# Reading a Binding Site, One Swap at a Time

The most distinctive feature of this site is a phenylalanine on a surface loop of the target, a greasy aromatic ring with acidic residues not far away. The target is a DUF3168 domain-containing protein from Moraxella, and the binder is a small helical protein. Every structure and every binding outcome below is computed, and none has been tested at the bench.

Target sequence: MNASHLIYTALSPLVSGQVYPYFIPETADDMPPYVIYQIISTMPITTLDGITHHERVRMQLDAYHSDYDELLTLYGEILDSFDKLPMSEHDGTQFSYDDGLYRASIDVLFNHTAK

Starting binder sequence: SKFERRLSQLRRFADRLVELGRVPPTDDDAEIVERLFRYAEENGLADPEVRREFEAIRAFLREAAARN

The predicted pose of the binder on its target:
Amino acid sequence: MNASHLIYTALSPLVSGQVYPYFIPETADDMPPYVIYQIISTMPITTLDGITHHERVRMQLDAYHSDYDELLTLYGEILDSFDKLPMSEHDGTQFSYDDGLYRASIDVLFNHTAK
Amino acid sequence: SKFERRLSQLRRFADRLVELGRVPPTDDDAEIVERLFRYAEENGLADPEVRREFEAIRAFLREAAARN
């Protein structure tokens, strides 16, 4: 189980299951709201006993909505969900508009136990 | 189009990696997809689901290039 499953479980309720790595799949409905993400990096967490199954994940997550106020609501809900992740850190967010959609690009770090 | 939107979204993720100094910049859509896939594989980030998604986009770009 990788960090992708953790993110899907956390965010799926907010966007009716529309949480995907990198882009919306060809077969999916392209209707907002939805979330796409990439794992920028993982770093193993090393202890005195050697390498652990824990990793520090850096992720960029882009949330999309057709309505600005609804995007801001979704953004707050996403941040609340990340607060529940182990050792989470919000590193910044950029807002933009393109192709009829409002977008929040959220940079987050958190710990994940790879099993 | 859905394809153009998906490619734009992928380009934006690539631009973030370029900003972080992890991937060199390019204006070529096919090249940026290859660079993202290579980055994911080289860093152990390409699980089976991620690999499947990248392969679908690569196949589409190869088909589009063959028609031009």

The loop phenylalanine is the target's Phe23. In the starting model, the binder's Arg6, Leu10, Glu53 and Ile57 all touch it. Beside it runs a strand, Tyr34 to Thr42, which meets the binder's first helix and the loop around Leu45. Each trial changes the best design so far, called the parent sequence.

## Trial 1: p.Leu45Trp

Where p.Leu45Trp is made, this binder's affinity is predicted to climb. Position 45 lies in a binder loop, where leucine touches only the target's Ile39. Tryptophan keeps that contact and reaches Ile40, Ser41 and Thr42 as well. The likely reason is its larger nonpolar surface, which covers more of the strand. The swap is carried forward.

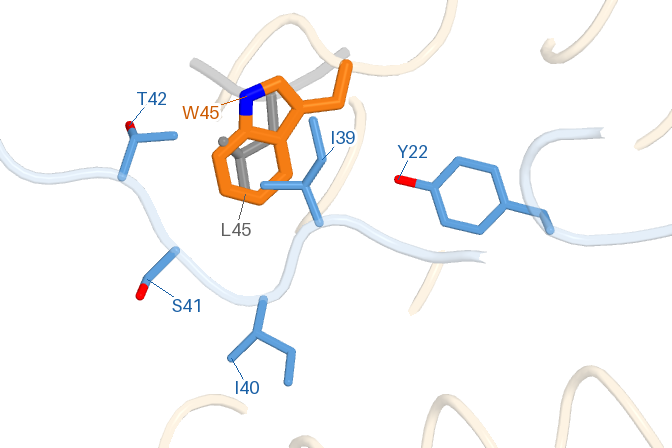
Close-up of p.Leu45Trp, with the old side chain gray, the new one orange, and the target's Tyr22, Ile39, Ile40, Ser41 and Thr42 blue. Here and below, any dashes link polar atoms that lie close in one sampled model; the discussion ignores those that don't recur across predictions.

## Trial 2: p.Trp45Glu

p.Trp45Glu is predicted to weaken binding severely. The new glutamate hydrogen-bonds to the target's Ser4 and touches Tyr22 and Ile39, but contact with Ile40, Ser41 and Thr42 is gone. Elsewhere, the binder's Phe13 loses Ile36 and Tyr37. A small charged group probably makes a poor substitute for a broad aromatic one beside isoleucines. The parent sequence keeps Trp45.

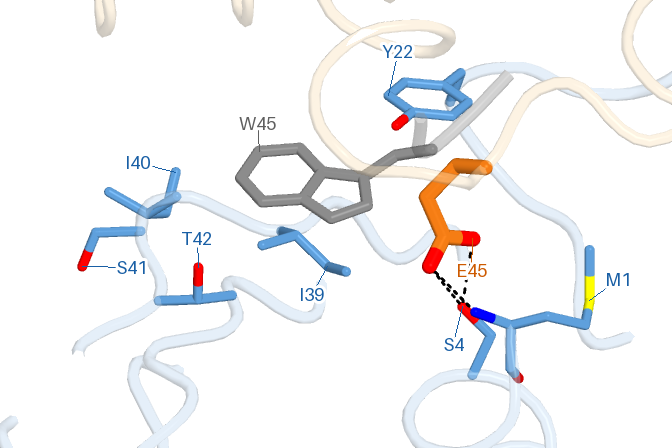
Close-up of p.Trp45Glu with the target's Met1, Ser4, Tyr22, Ile39, Ile40, Ser41 and Thr42.

## Trial 3: p.Leu10His

With p.Leu10His installed, the binder is expected to prove a far inferior binder. Leu10, on the first helix, rests against the target's Tyr22 and Phe23. Histidine holds on to Phe23 but loses Tyr22, and the binder's Ile57 also loses Phe23. Histidine is more polar than leucine, which probably suits this greasy pocket less well. The parent sequence is unchanged.

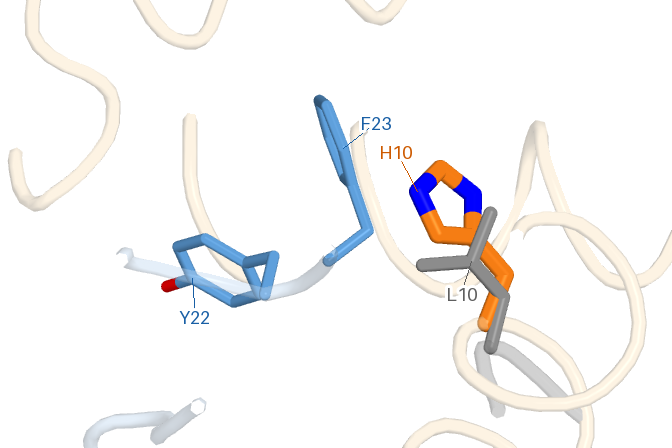
Close-up of p.Leu10His with the target's Tyr22 and Phe23.

## Trial 4: p.Arg16Phe

Once p.Arg16Phe is in the sequence, predicted affinity is lower. Arg16, further along the first helix, forms a salt bridge with the target's Asp107 and lies against Gln60, though Arg58 puts a like charge nearby. Phenylalanine keeps Gln60 and gains Ile40, while the binder's Leu20 loses Ile40. The new greasy contact probably doesn't repay the lost charge pairing. Arg16 stays.

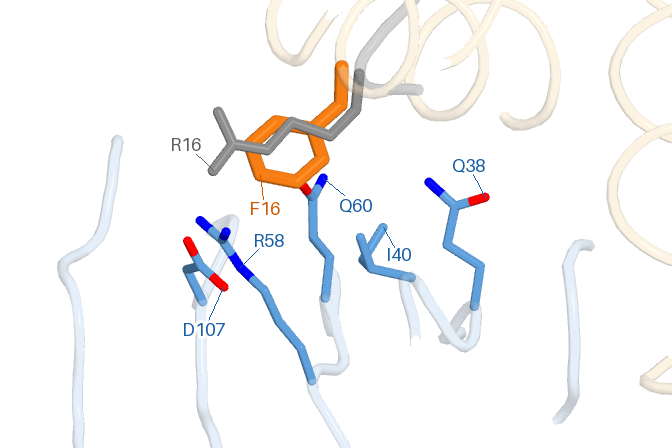
Close-up of p.Arg16Phe with the target's Gln38, Ile40, Arg58, Gln60 and Asp107.

## Trial 5: p.Phe13Leu

Entry for p.Phe13Leu; relative to the parent sequence, predicted binding deteriorates. Phe13 sits mid-helix against the target's Tyr22, Ile36, Tyr37, Gln38, Gln60 and Asp62, and its own backbone hydrogen-bonds to Gln38. Leucine retains only Tyr22 and Gln38, without that hydrogen bond. The smaller side chain, lacking an aromatic ring, probably fills the space less well. Phe13 stays.

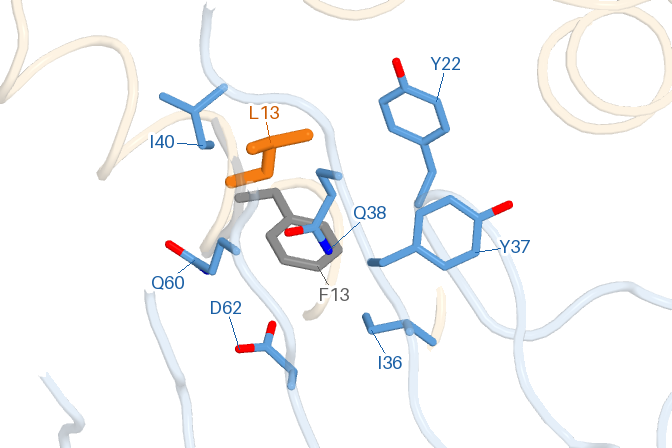
Close-up of p.Phe13Leu with the target's Tyr22, Ile36, Tyr37, Gln38, Ile40, Gln60 and Asp62.

## Trial 6: p.Arg6Tyr and p.Leu10Val

Bottom line on p.Arg6Tyr with p.Leu10Val: much poorer predicted binding. In the parent sequence, Arg6 touches the target's Phe23 and Glu26 and hydrogen-bonds to the backbone of Ile24, while Leu10 covers Tyr22 and Phe23. The model gives no trustworthy placement for the altered binder, so the new contacts can't be read, nor can the blame be divided between the swaps. Neither is kept.

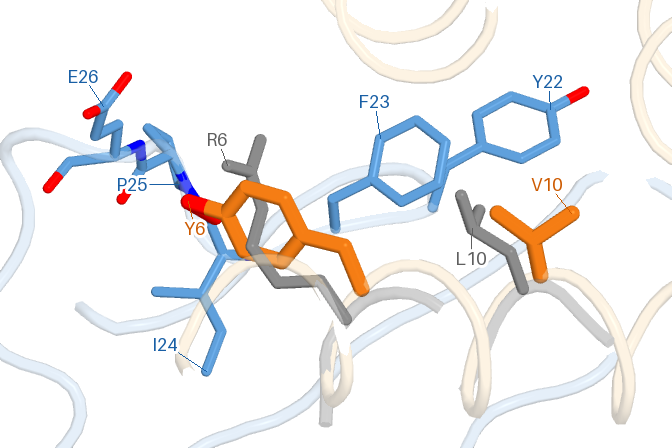
Close-up of p.Arg6Tyr and p.Leu10Val with the target's Tyr22, Phe23, Ile24, Pro25 and Glu26.

## Trial 7: p.Val50Leu

Where p.Val50Leu is made, this binder's affinity is predicted to be more or less preserved. Val50, on the third helix, touches the target's Pro21 and Tyr22. Leucine keeps Tyr22 but trades Pro21 for Phe23. One nonpolar contact replaces another, which may be why little changes. The parent sequence keeps valine.

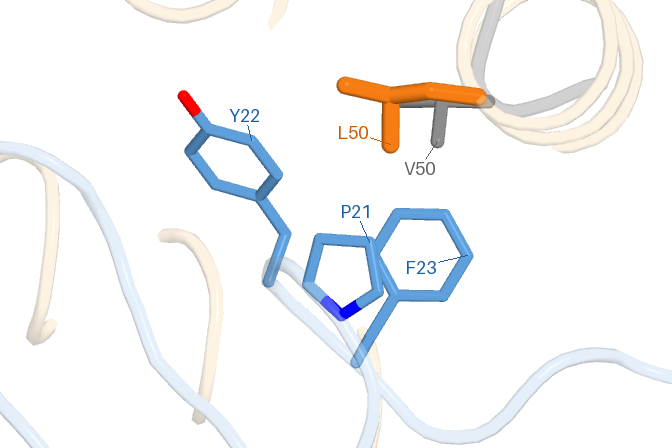
Close-up of p.Val50Leu with the target's Pro21, Tyr22 and Phe23.

## Trial 8: p.Arg12Asp

p.Arg12Asp is predicted to weaken binding drastically. On the first helix, Arg12 forms a salt bridge with the target's Asp98, despite the like charge of nearby Arg103. Aspartate reverses the arrangement, pairing with Arg103 and giving up Asp98. The binder's Arg5 also loses its salt bridge with Asp99. A negative charge next to the target's acidic residues is a plausible cause. Arg12 stays.

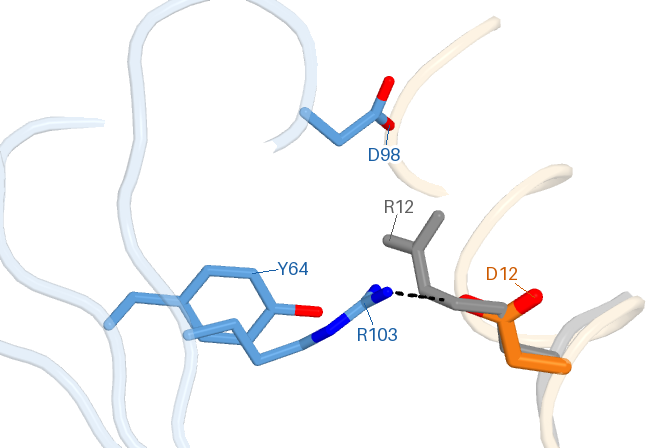
Close-up of p.Arg12Asp with the target's Tyr64, Asp98 and Arg103.

## Trial 9: p.Arg6Gln

With p.Arg6Gln installed, the binder is expected to prove a roughly equivalent binder. Glutamine still touches the target's Phe23 and hydrogen-bonds to the backbone of Ile24, losing only the contact with Glu26. Keeping a polar side chain that can make that hydrogen bond may be enough here. The parent sequence retains Arg6.

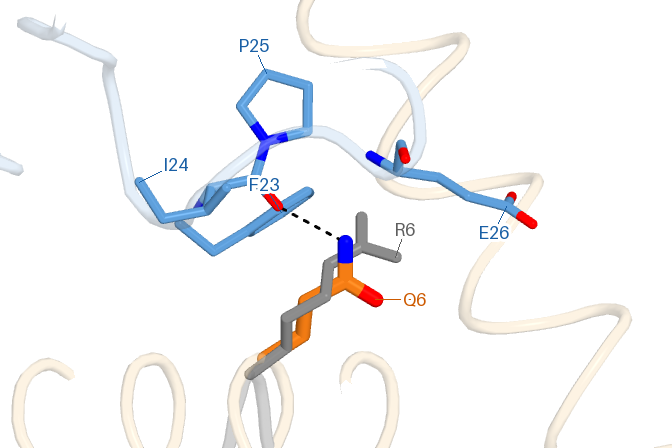
Close-up of p.Arg6Gln with the target's Phe23, Ile24, Pro25 and Glu26.

## Trial 10: p.Arg16Tyr and p.Phe54Leu

Once p.Arg16Tyr and p.Phe54Leu are in the sequence, predicted affinity is far lower. The parent's Arg16 pairs with the target's Asp107, and Phe54, on the third helix, covers Tyr22 and Phe23. The altered binder has no reliable modelled position, so its contacts remain unknown. Losing a charge and losing an aromatic ring could each matter, but this trial can't separate them. Both swaps are dropped.

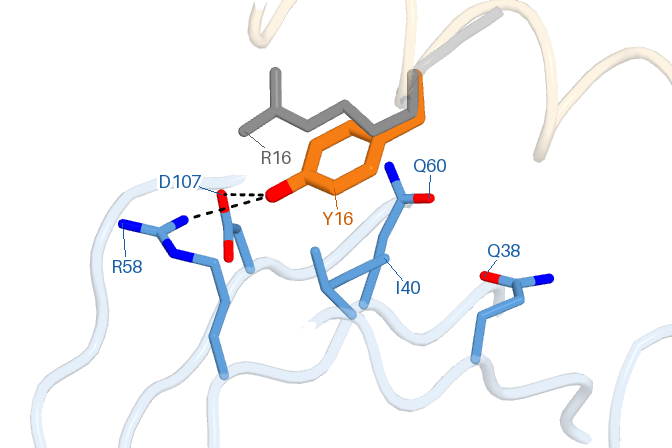
Close-up of p.Arg16Tyr with the target's Gln38, Ile40, Arg58, Gln60 and Asp107.

## Trial 11: p.Leu36Ile and p.Glu53Tyr

Entry for p.Leu36Ile and p.Glu53Tyr; relative to the parent sequence, predicted binding deteriorates sharply. On the second helix, position 36 loses its contact with the target's Tyr22. On the third, Tyr53 keeps Glu53's contacts with Phe23 and Pro25 and adds Pro21. Those contacts don't account for so large a drop, and the pair can't be untangled. The parent sequence stands.

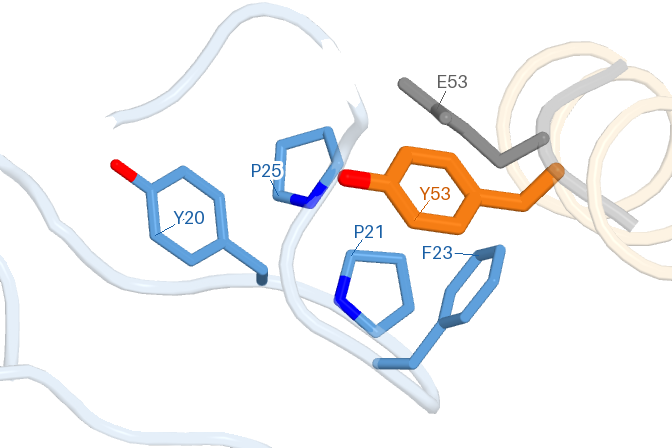
Close-up of p.Glu53Tyr, with the old binder laid onto the new pose, and the target's Tyr20, Pro21, Phe23 and Pro25.

## Trial 12: p.Lys2Tyr and p.Arg12Gln

Bottom line on p.Lys2Tyr with p.Arg12Gln: much poorer predicted binding. Lys2, near the start of the first helix, hydrogen-bonds to the backbone of the target's Glu26 and Ala28; tyrosine only touches Glu26. Gln12 exchanges the salt bridge with Asp98 for hydrogen bonds to Gln60 and Ser105. Together the swaps remove two positive charges near acidic residues, a likely handicap, though neither can be blamed alone. Both are set aside.

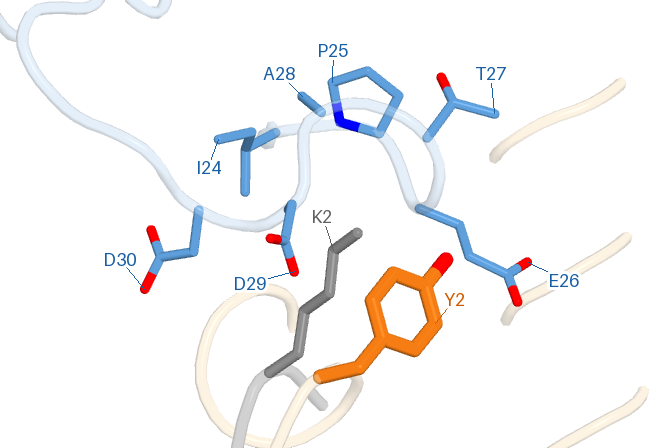
Close-up of p.Lys2Tyr with the target's Ile24, Pro25, Glu26, Thr27, Ala28, Asp29 and Asp30.

## Trial 13: p.Arg22Lys and p.Ala30Asp

Where p.Arg22Lys and p.Ala30Asp are made, this binder's affinity is predicted to climb. Position 22, in a loop, only grazes the target: Ser41 before, Ile40 and Ser41 after. Position 30, on the second helix, has no steady target contact either way. The contacts don't explain the gain, and the two swaps share it. Both enter the parent sequence.

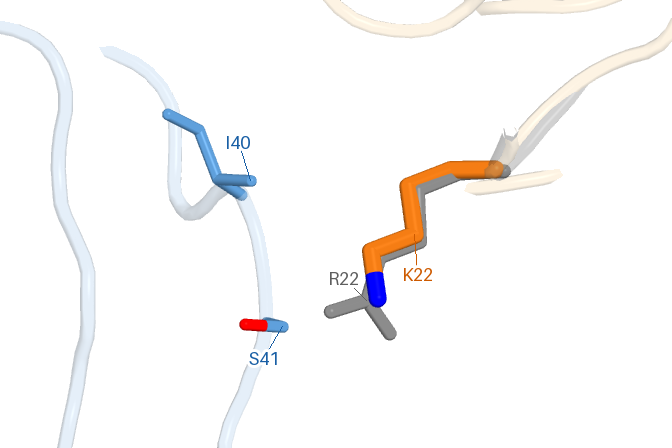
Close-up of p.Arg22Lys with the target's Ile40 and Ser41.

## Trial 14: p.Gln9Phe

p.Gln9Phe is predicted to weaken binding severely. Gln9, on the first helix, hydrogen-bonds to the target's Tyr34 and touches Ile36 and Tyr64. Phenylalanine keeps those neighbors in contact and adds Phe23 and Ile24, but can't make the side-chain hydrogen bond. Meanwhile the binder's Arg5 loses Asp99 and Leu101, and Leu10 loses Tyr22. The bulkier ring probably disturbs its surroundings. Gln9 stays.

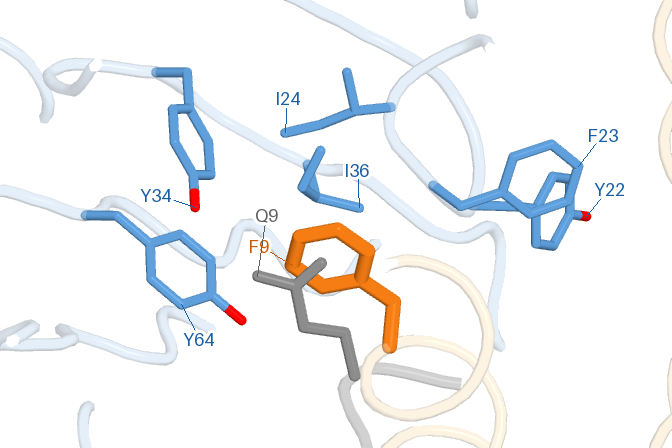
Close-up of p.Gln9Phe with the target's Tyr22, Phe23, Ile24, Tyr34, Ile36 and Tyr64.

## Trial 15: p.Phe13Leu

With p.Phe13Leu installed in the updated parent sequence, the binder is expected to prove a far inferior binder, a larger drop than the same swap gave in Trial 5. Leucine again keeps only the target's Tyr22 and Gln38 and loses the backbone hydrogen bond. This time Gln9 also loses Tyr64, and Leu10 loses Tyr22. Lost size and aromaticity remain the likely reason. Phe13 stays.

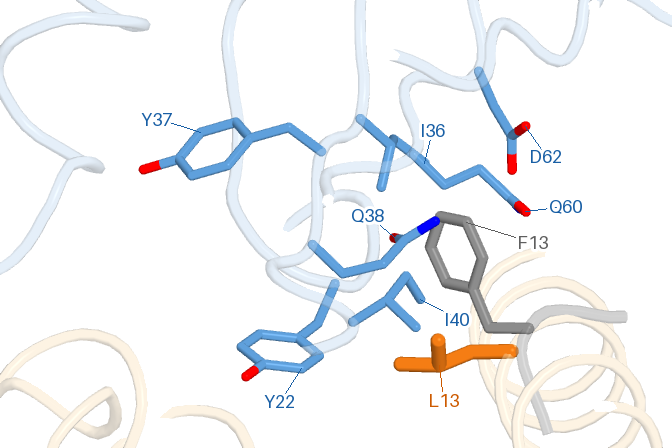
Close-up of p.Phe13Leu in the updated parent, with the target's Tyr22, Ile36, Tyr37, Gln38, Ile40, Gln60 and Asp62.

## Trial 16: p.Ala46Val

Once p.Ala46Val is in the sequence, predicted affinity is higher. Position 46 follows Trp45 in the loop, yet neither alanine nor valine makes a steady contact with the target. The contacts therefore offer no explanation for the gain. The swap joins the parent sequence.

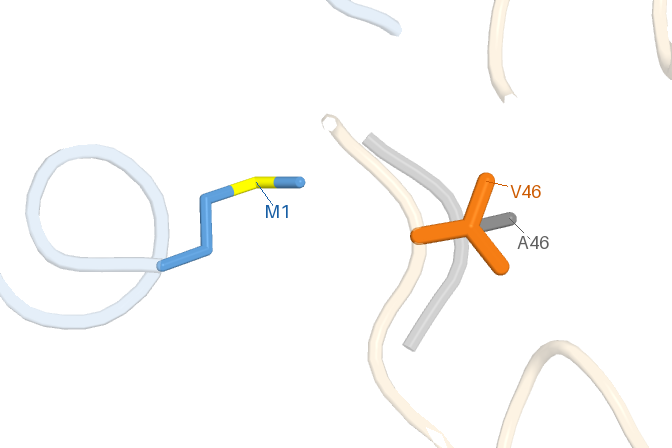
Close-up of p.Ala46Val with the target's Met1.

## Trial 17: p.Lys22Glu

Entry for p.Lys22Glu; relative to the parent sequence, predicted binding persists about unchanged. Lys22 rests on the target's Ile40, while glutamate only brushes Ile40 and Ser41. The binder's Leu36 loses Tyr22. Even a reversed charge matters little here, perhaps because the position lies at the margin of the contact. Lys22 stays.

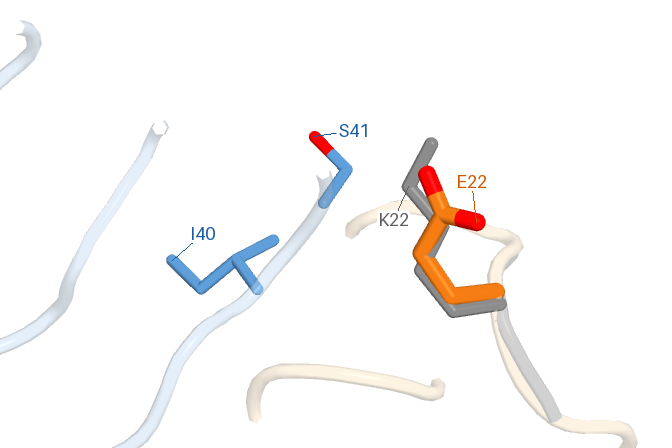
Close-up of p.Lys22Glu with the target's Ile40 and Ser41.

## The final design

The best design is the one reached in Trial 16. It carries p.Leu45Trp, p.Arg22Lys, p.Ala30Asp and p.Ala46Val, and is predicted to bind far better than the starting binder. Its modelled interface is confident, with Trp45 spanning the target's Met1 and Ile39 to Thr42.

Final binder sequence: SKFERRLSQLRRFADRLVELGKVPPTDDDDEIVERLFRYAEENGWVDPEVRREFEAIRAFLREAAARN

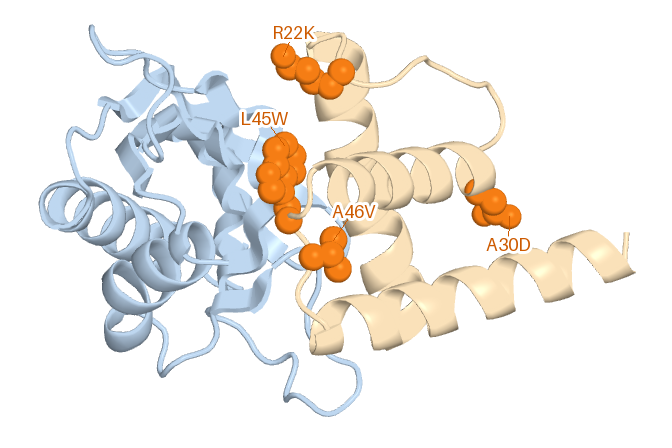
The whole final complex, with the target pale blue, the binder pale orange, and the side chains that differ from the start shown as orange spheres.

## What this target wants from a binder

The predictions favor a first helix that alternates greasy and polar roles. Position 13 wants a phenylalanine against the target's Tyr22 and the neighboring strand, and position 10 wants leucine over Tyr22 and Phe23 rather than histidine. Position 9 favors glutamine, which bonds to Tyr34, over a bulky ring. Arginine is favored at position 12 to face Asp98, and at position 16 to pair with Asp107; an acid at 12 or a phenylalanine at 16 is best avoided.

In the loop, position 45 wants a broad aromatic along Ile39 to Thr42, not a charged glutamate. Positions 6, 22 and 50 are more forgiving: glutamine, glutamate and leucine, respectively, are each predicted to cost little there.

Some lessons stay open. Lys2, Leu36, Glu53 and Phe54 make contacts worth preserving, but they were changed only alongside other residues, so their separate worth is unknown. The gains at positions 22 and 30 came together, and they and the gain at 46 have no explanation in the contacts.